A minibinder for the bacterial transcriptional regulator MraZ

The starting design was a 65-residue minibinder that lay against MraZ with two helices and a short C-terminal loop.

Target sequence: MADSGVFMFRGQYIHKISSTGRVSLPSRFRDILKEKYETATIIISLFDKCAVGYPLPEWKELESKISKLPQFKKDIVEFERYLIGSANECEIDTEGRIMIPSLLRRTMKIKESVVFVGMLSRFEIWSEREWGTNNKTSFSKFQKSRESINDI

Starting binder sequence: SNLTEPEMIELIMRKFYAFAAEKFKEAREENAAKGGSEDELAEALRDAQPAAFAYLVYLLQFLPN

Structure prediction before any mutation:
């Protein structure tokens, strides 16, 4: 892949989601999945305050790295249940849509829209409300961090 | 400066556990400040785990394939 930088997930897109949980992927994201990854399969898993969509090859790489880790301490045993146990294979249909599972939609409190956020080799999926809150919080934390540095 | 794969994994796990410990400490302090019960503490500790898991996935980007 001589120019892999051209095929990176970037940008923010707000798309409406149907009552059954189907939502069109951004056309640019579909192009990347087809051209770079040659797959119609995404893995969607919970990730803190959002979900993350991985092209299948990227997910397999992550799983391979996780398999190299030593066994987790018993008080963090839920990591595998959270990450691996919440993972869902989602096929892109002929109309370029995926179905976000109902349990995931409830956990994320998705209503009428989702926000797709490109993150280079993967992308994030947010409820519109949670994304708005995250932007305010992230900006506030950034400003506080700058002020702390200046106080030194 | 030249880390073997086992050394990189050890570093990743050390950073992960340090971050997780800090998140659990914050959760305990917040629960204590509001007079939370033991059941509320257990829930707060479970709720602190997703941020630590996200950090681990971030750290794994530094582990070679």
């Amino acid at each position: 892949m001589a120019d892999s930088g051209v095929f990176m997930f970037r940008g923010q897109y707000i798309h409406k989601i149907s009552s059954t949980g189907r939502v069109s992927l951004p056309s640019r994201f579909r192009d990347i999945l087809k051209e770079k990854y040659e797959t119609a399969t995404i893995i969607i898993s919970l990730f803190d305050k959002c979900a993350v969509g991985y092209p299948l090859p990227e997910w397999k790489e992550l799983e391979s790295k996780i398999s190299k880790l030593p066994q987790f301490k018993k008080d963090i045993v839920e990591f595998e249940r959270y990450l691996i146990g919440s993972a869902n294979e989602c096929e892109i249909d002929t109309e370029g849509r995926i179905m976000i599972p109902s349990l995931l939609r409830r956990t994320m409190k998705i209503k009428e829209s989702v926000v797709f956020v490109g993150m280079l080799s993967r992308f994030e999926i947010w409820s519109e409300r949670e994304w708005g809150t995250n932007n305010k919080t992230s900006f506030s934390k950034f400003q506080k961090s700058r002020e702390s540095i200046n106080d030194i | 400066s030249n880390l073997t794969e086992p050394e990189m994994i050890e570093l990743i796990m050390r950073k992960f556990y340090a971050f997780a410990a800090e998140k659990f400490k914050e959760a305990r302090e917040e629960n204590a400040a509001k007079g939370g019960s033991e059941d509320e503490l257990a829930e707060a500790l479970r709720d602190a785990q997703p941020a630590a898991f996200a950090y681990l996935v971030y750290l794994l980007q530094f582990l070679p394939n």

The binder's first helix ran along target residues Lys68 to Ile76. Its second helix covered a largely hydrophobic patch including target Phe47, Leu62, Phe79 and Tyr82, and its tail hydrogen-bonded to target Glu61, Lys65 and Lys68. All structures and outcomes here are model predictions, and none was tested experimentally. Each step swapped binder residues in the baseline, the best design up to that point.

The first step made L60N and L63S. Both leucines lay against target Lys65 and hydrogen-bonded to it through the backbone, and Leu60 also touched target Leu69. Computed binding went down sharply, and the variant could not be placed reliably. Small polar side chains probably could not replace the hydrophobic cover, though the two swaps were not separated.

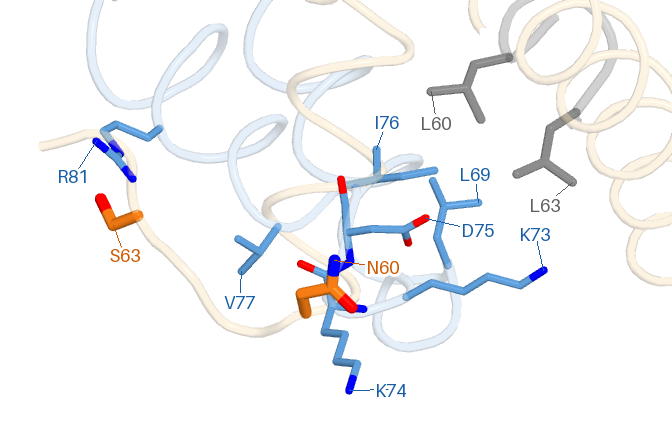
L60N and L63S overlaid on the baseline pose near target Leu69 and Ile76, with old side chains gray, new ones orange and target residues blue. The close-ups each come from a single predicted structure, whose polar contacts are dashed; the text follows the consensus of the predictions, so the two can differ.

Next came Y17F and A51L. Tyr17 touched target Lys73 and Ile76 and hydrogen-bonded to the Lys73 backbone, while Ala51 grazed target Asp48. Predicted affinity increased, and this became the baseline. The binder shifted: Phe17 lay against target Lys73 and Asp75, binder Met13 and Phe16 left target Phe72 for Ile76 and Asp75 respectively, and binder Val57 reached target Phe79. Leu51 made only light contacts. Removing the hydroxyl may have freed the helix to settle differently, but neither swap was tested alone.

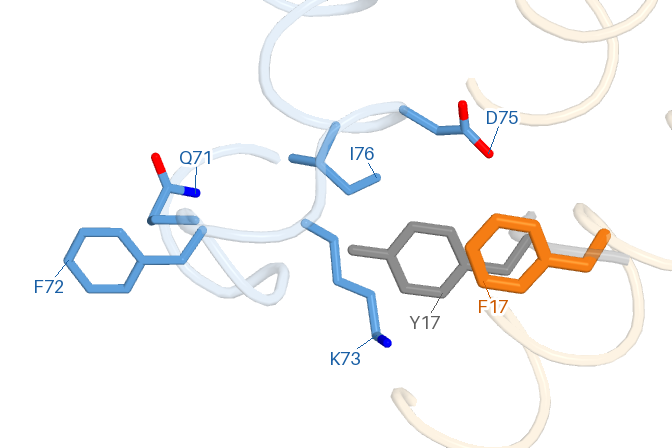
Y17F beside target Lys73, Asp75 and Ile76.

I9N and L59D followed. Ile9 rested on target Lys68, and Leu59 brushed target Ile152. The pair was predicted to destabilize the complex severely, leaving no dependable pose. Either polar replacement may have disrupted nonpolar packing or weakened its helix.

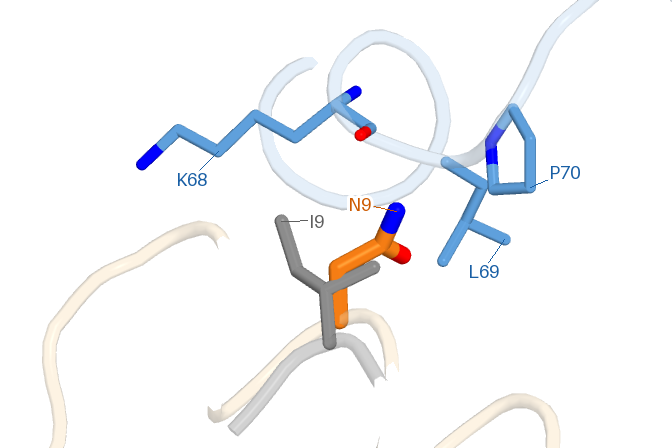
I9N overlaid on the baseline pose near target Lys68, Leu69 and Pro70.

L60E changed only the leucine beside target Lys65 and Leu69. It underperformed badly in silico, with no convincing bound arrangement. Despite the nearby lysine, the likely effect was to bury a charge among hydrophobic side chains.

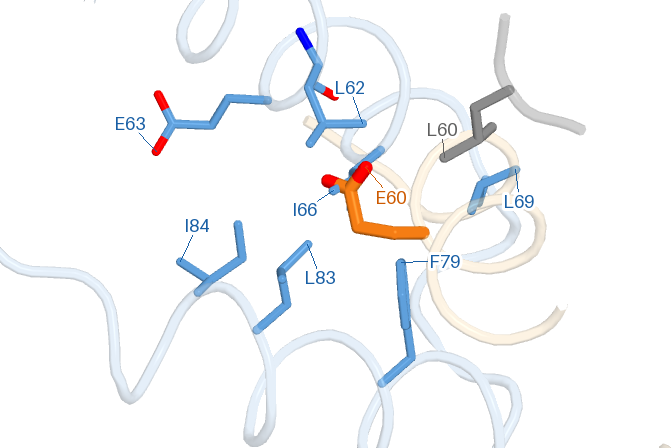
L60E overlaid on the baseline pose among target Leu62, Leu69 and Phe79.

E5A and K15R altered Glu5, which formed a salt bridge with target Lys68, and Lys15, which touched target Ile152. Predicted affinity was essentially unchanged, and the baseline stayed. Neither new residue kept a steady contact, suggesting that these peripheral interactions contributed little.

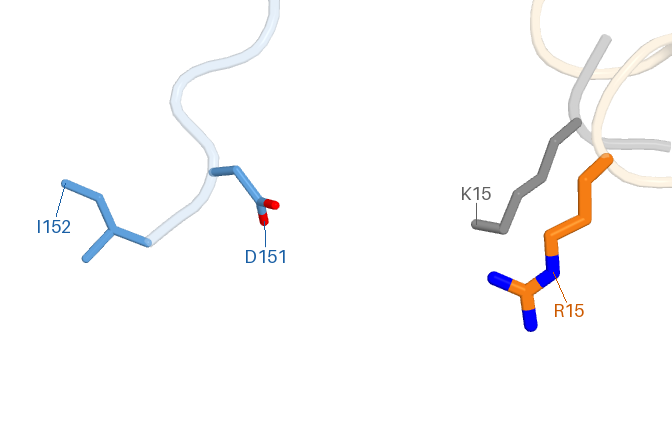
K15R near target Asp151 and Ile152.

The next step combined F17Y and E22Q. Phe17 lay against target Lys73 and Asp75, and Glu22 sat near the like-charged target Glu147. Computed binding went down. Tyr17 regained its hydrogen bond to the Lys73 backbone, and binder Met13 and Phe16 returned to target Phe72, while Gln22 had no lasting partner. This fit the idea that tyrosine held a less favorable pose, although E22Q could have contributed.

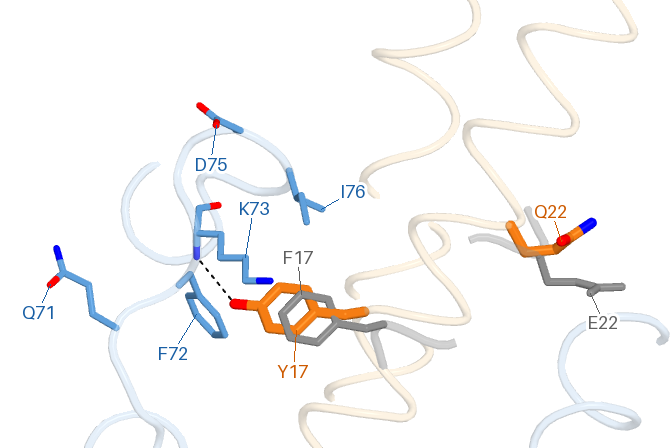
The F17Y and E22Q variant, shown around target Lys73, Asp75 and Ile76.

F19I and F53H replaced Phe19, which touched target Ser145, and Phe53, which sat against target Glu78, Phe79 and Tyr82. Predicted affinity decreased greatly, and no reliable pose emerged. Histidine was plausibly too polar for that aromatic patch, but the loss at position 19 may have mattered as much.

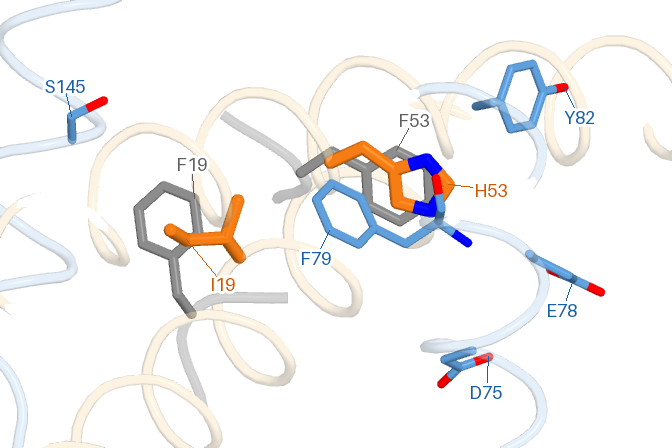
F53H and F19I with target Glu78, Phe79, Tyr82 and Ser145.

F19N then changed the phenylalanine next to target Ser145 on its own. The variant fell far below the baseline in silico, and its placement was uncertain. Contact with a serine hardly explained so large a loss; the ring may also have supported the binder's own fold.

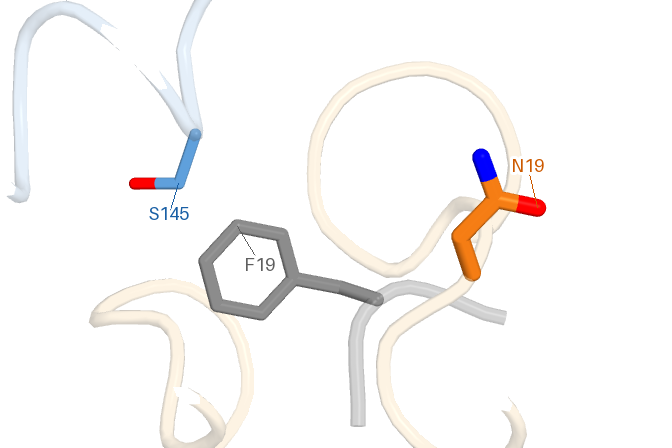
F19N overlaid on the baseline pose beside target Ser145.

L60I and L63K came next, with Leu60 touching target Lys65 and Leu69, and Leu63 touching target Lys65 and Lys68. Computed binding dropped steeply, without a trustworthy pose. Lys63 may have been repelled by the target lysines, or the β-branched isoleucine may have fitted poorly.

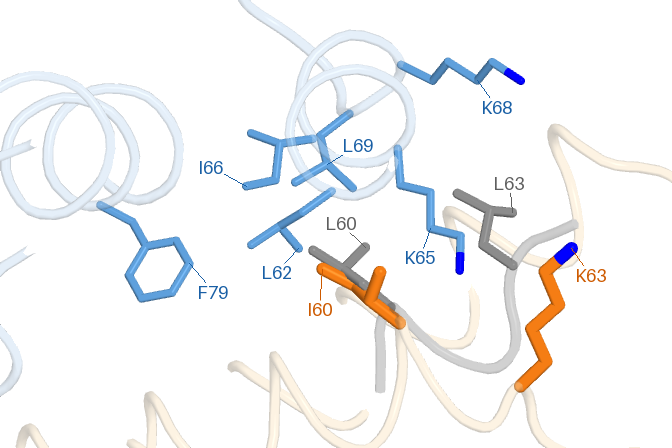
L60I and L63K near target Lys65, Lys68 and Leu69.

F19H and L63D revisited the phenylalanine by target Ser145 and the leucine by target Lys65 and Lys68. They were predicted to destabilize the complex greatly, and no pose was well supported. Position 63 had now carried neutral polar, positive and negative side chains in much weaker modelled complexes. That suggested a need for hydrophobic contact, but another swap had always accompanied it.

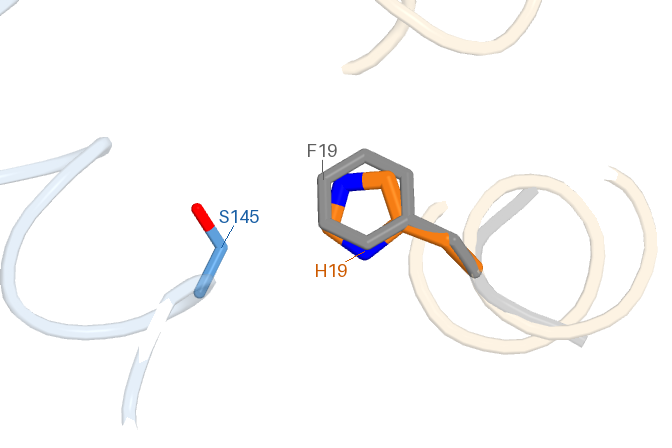
F19H overlaid on the baseline pose beside target Ser145.

F17R replaced the ring lying against target Lys73 and Asp75. It outperformed the baseline in silico and was carried forward. Arg17 formed a salt bridge with Asp75. The gain belonged to this lone swap, probably because a long, positive side chain complemented the carboxylate better than an aromatic ring did.

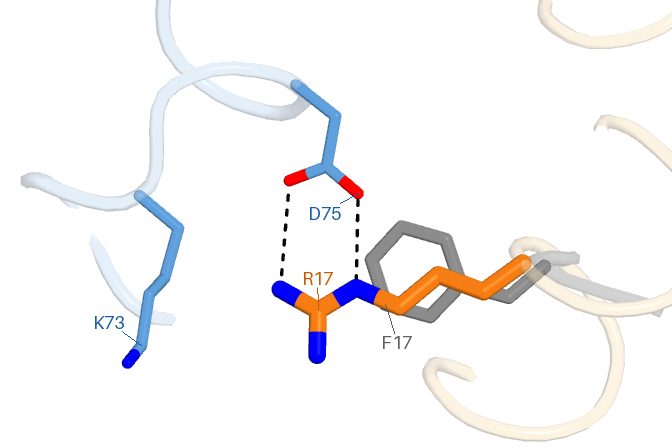
F17R with target Lys73 and Asp75.

F24H and P50H changed Phe24, which had no steady target contact, and Pro50, which touched target Asp48 and Tyr82. Predicted affinity increased, making this the new baseline. His50 rested on Tyr82, and His24 stayed clear of the target. Binder Lys15 gained a hydrogen bond to the backbone of target Ser148, while binder Asp47 and Leu51 settled against target Lys49 and Asp48. Removing a proline may have relaxed the second helix, though F24H could have helped indirectly.

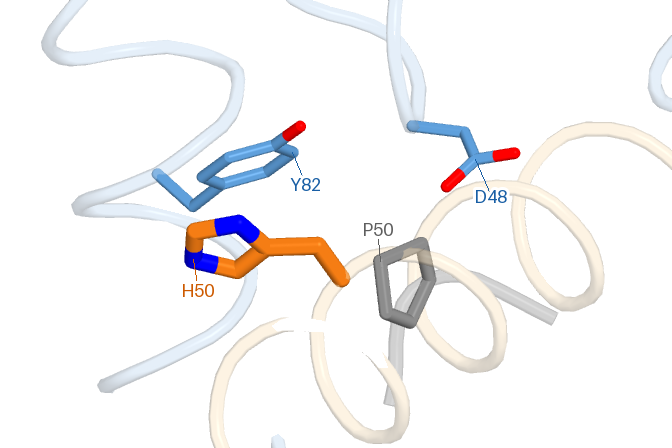
P50H near target Asp48 and Tyr82.

H50D replaced the histidine on target Tyr82. Computed binding went down. Asp50 still touched Tyr82 but lay close to target Asp48, so charge repulsion was the likely cause. Binder Met8 and Leu11 also lost contact with target Ile152.

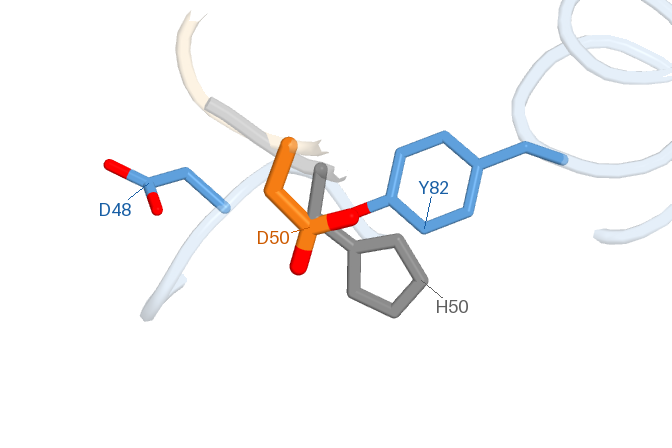
H50D near target Asp48 and Tyr82.

Y58F removed the hydroxyl from a ring touching target Phe142 and Ile149. The variant performed about as well in silico and was not kept. Phe58 preserved that packing and also reached target Phe139, so the hydroxyl appeared dispensable.

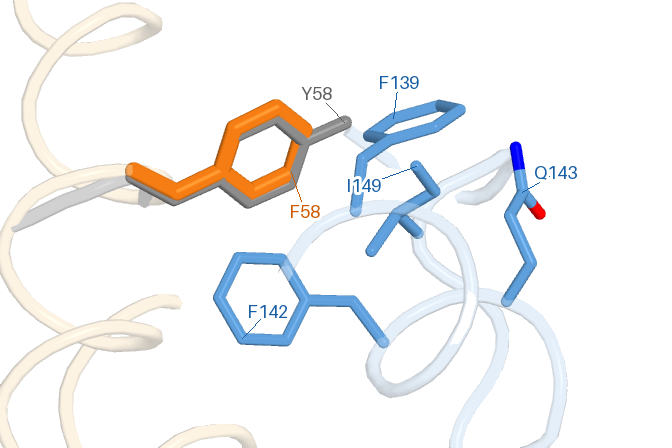
Y58F among target Phe139, Phe142 and Ile149.

L51E changed the leucine against target Asp48 and Lys141. Predicted affinity held about level, and leucine was retained. Glu51 only skimmed those residues. The position seemed tolerant, perhaps because the neighboring charges offset each other.

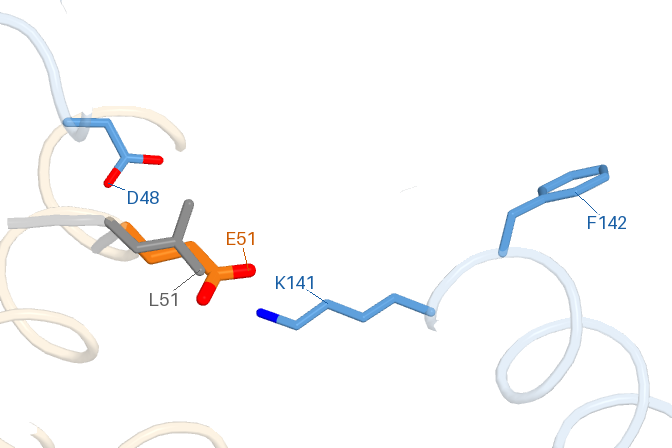
L51E near target Asp48, Lys141 and Phe142.

E22K and F62W altered Glu22, which grazed target Glu147, and Phe62, which touched target Ile149 and Ile152. Computed binding barely moved, leaving the baseline in place. Neither new residue held a steady contact, and other contacts with Ile152 were lost, while binder Asn65 gained a hydrogen bond to target Lys65. Packing at the target's very end was apparently expendable or compensated.

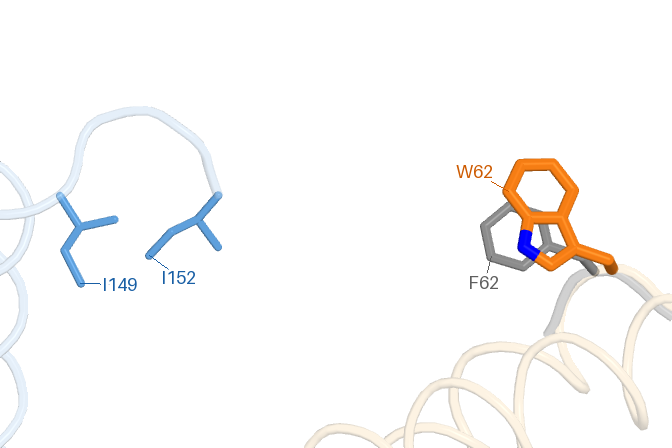
F62W near target Ile149 and Ile152.

D47R and L59G replaced Asp47, salt-bridged to target Lys49, and Leu59, which rested on target Ile149. The pair was predicted to destabilize the complex. The binder shifted, and Arg47 paired with target Asp48 but sat near the like-charged Lys49. Gly59 lost the Ile149 contact and may have loosened the helix. Either change could have accounted for the decline.

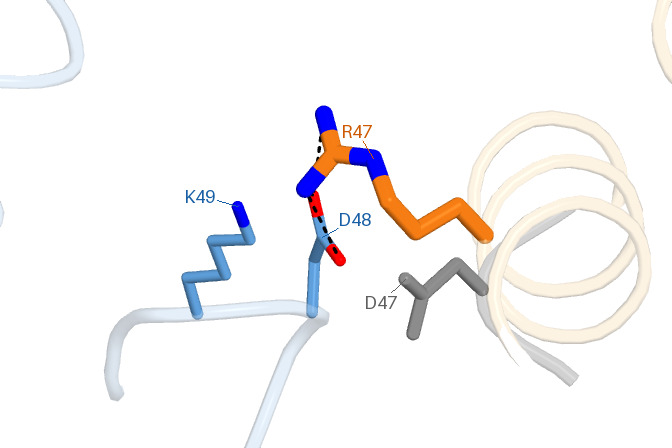
D47R near target Asp48 and Lys49.

H50R and Y55F changed His50, on target Tyr82, and Tyr55, on target Phe142. Predicted affinity stayed much the same, and neither was adopted. Arg50 kept the Tyr82 contact, and Phe55 kept Phe142 while adding target Ile149. Both seemed to be adequate substitutes.

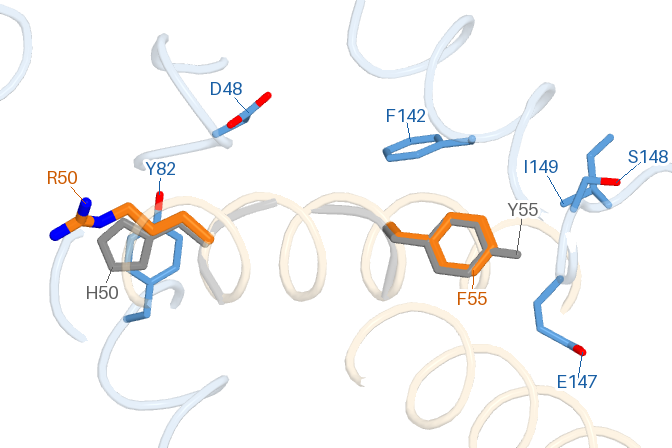
Y55F and H50R with target Tyr82, Phe142 and Ile149.

A54Y and L56Q replaced Ala54, against target Phe47, and Leu56, against target Phe79. The variant underperformed by a wide margin in silico. Both new residues kept those partners, though binder Lys15 lost its bonds to target Ser148 and Asp151. Tyrosine may have crowded a tight space, or glutamine may have been too polar beside Phe79.

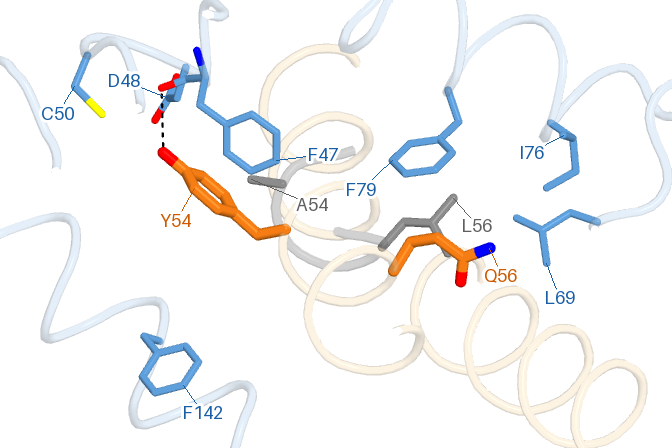
A54Y and L56Q near target Phe47 and Phe79.

The best design carried Y17R, F24H, P50H and A51L. It far outperformed the starting design in silico, and its interface was predicted with confidence.

Final binder sequence: SNLTEPEMIELIMRKFRAFAAEKHKEAREENAAKGGSEDELAEALRDAQHLAFAYLVYLLQFLPN

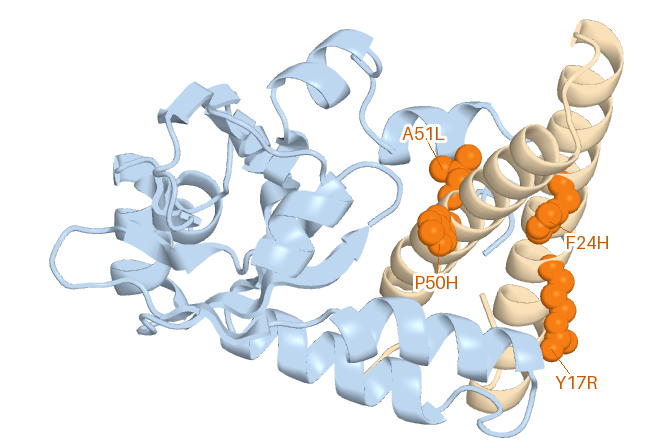
The final complex, with the target pale blue, the binder pale orange and side chains that differ from the start as orange spheres.

Overall, the predictions favored hydrophobic cover of target Phe47, Leu62, Leu69, Phe79 and Tyr82, supplied by binder Phe53, Ala54, Leu56, Val57 and Leu60. Single swaps supported keeping Leu60 and also Phe19, which finally lay against target Phe142 and Ser145. Paired swaps gave less direct support for Ile9, Phe53, Leu56, Leu59, Leu63 and a small residue at 54. Tyrosine or phenylalanine served at binder positions 55 and 58, facing target Phe142.

Around those hydrophobic contacts, the predictions favored arginine at binder position 17 to pair with target Asp75, and histidine or arginine at 50 against target Tyr82. Binder positions 5, 15, 51 and 62 appeared more forgiving. They disfavored an acid at 50 beside target Asp48, a charge at 60, and polar replacements for Phe19 or the other central hydrophobic residues.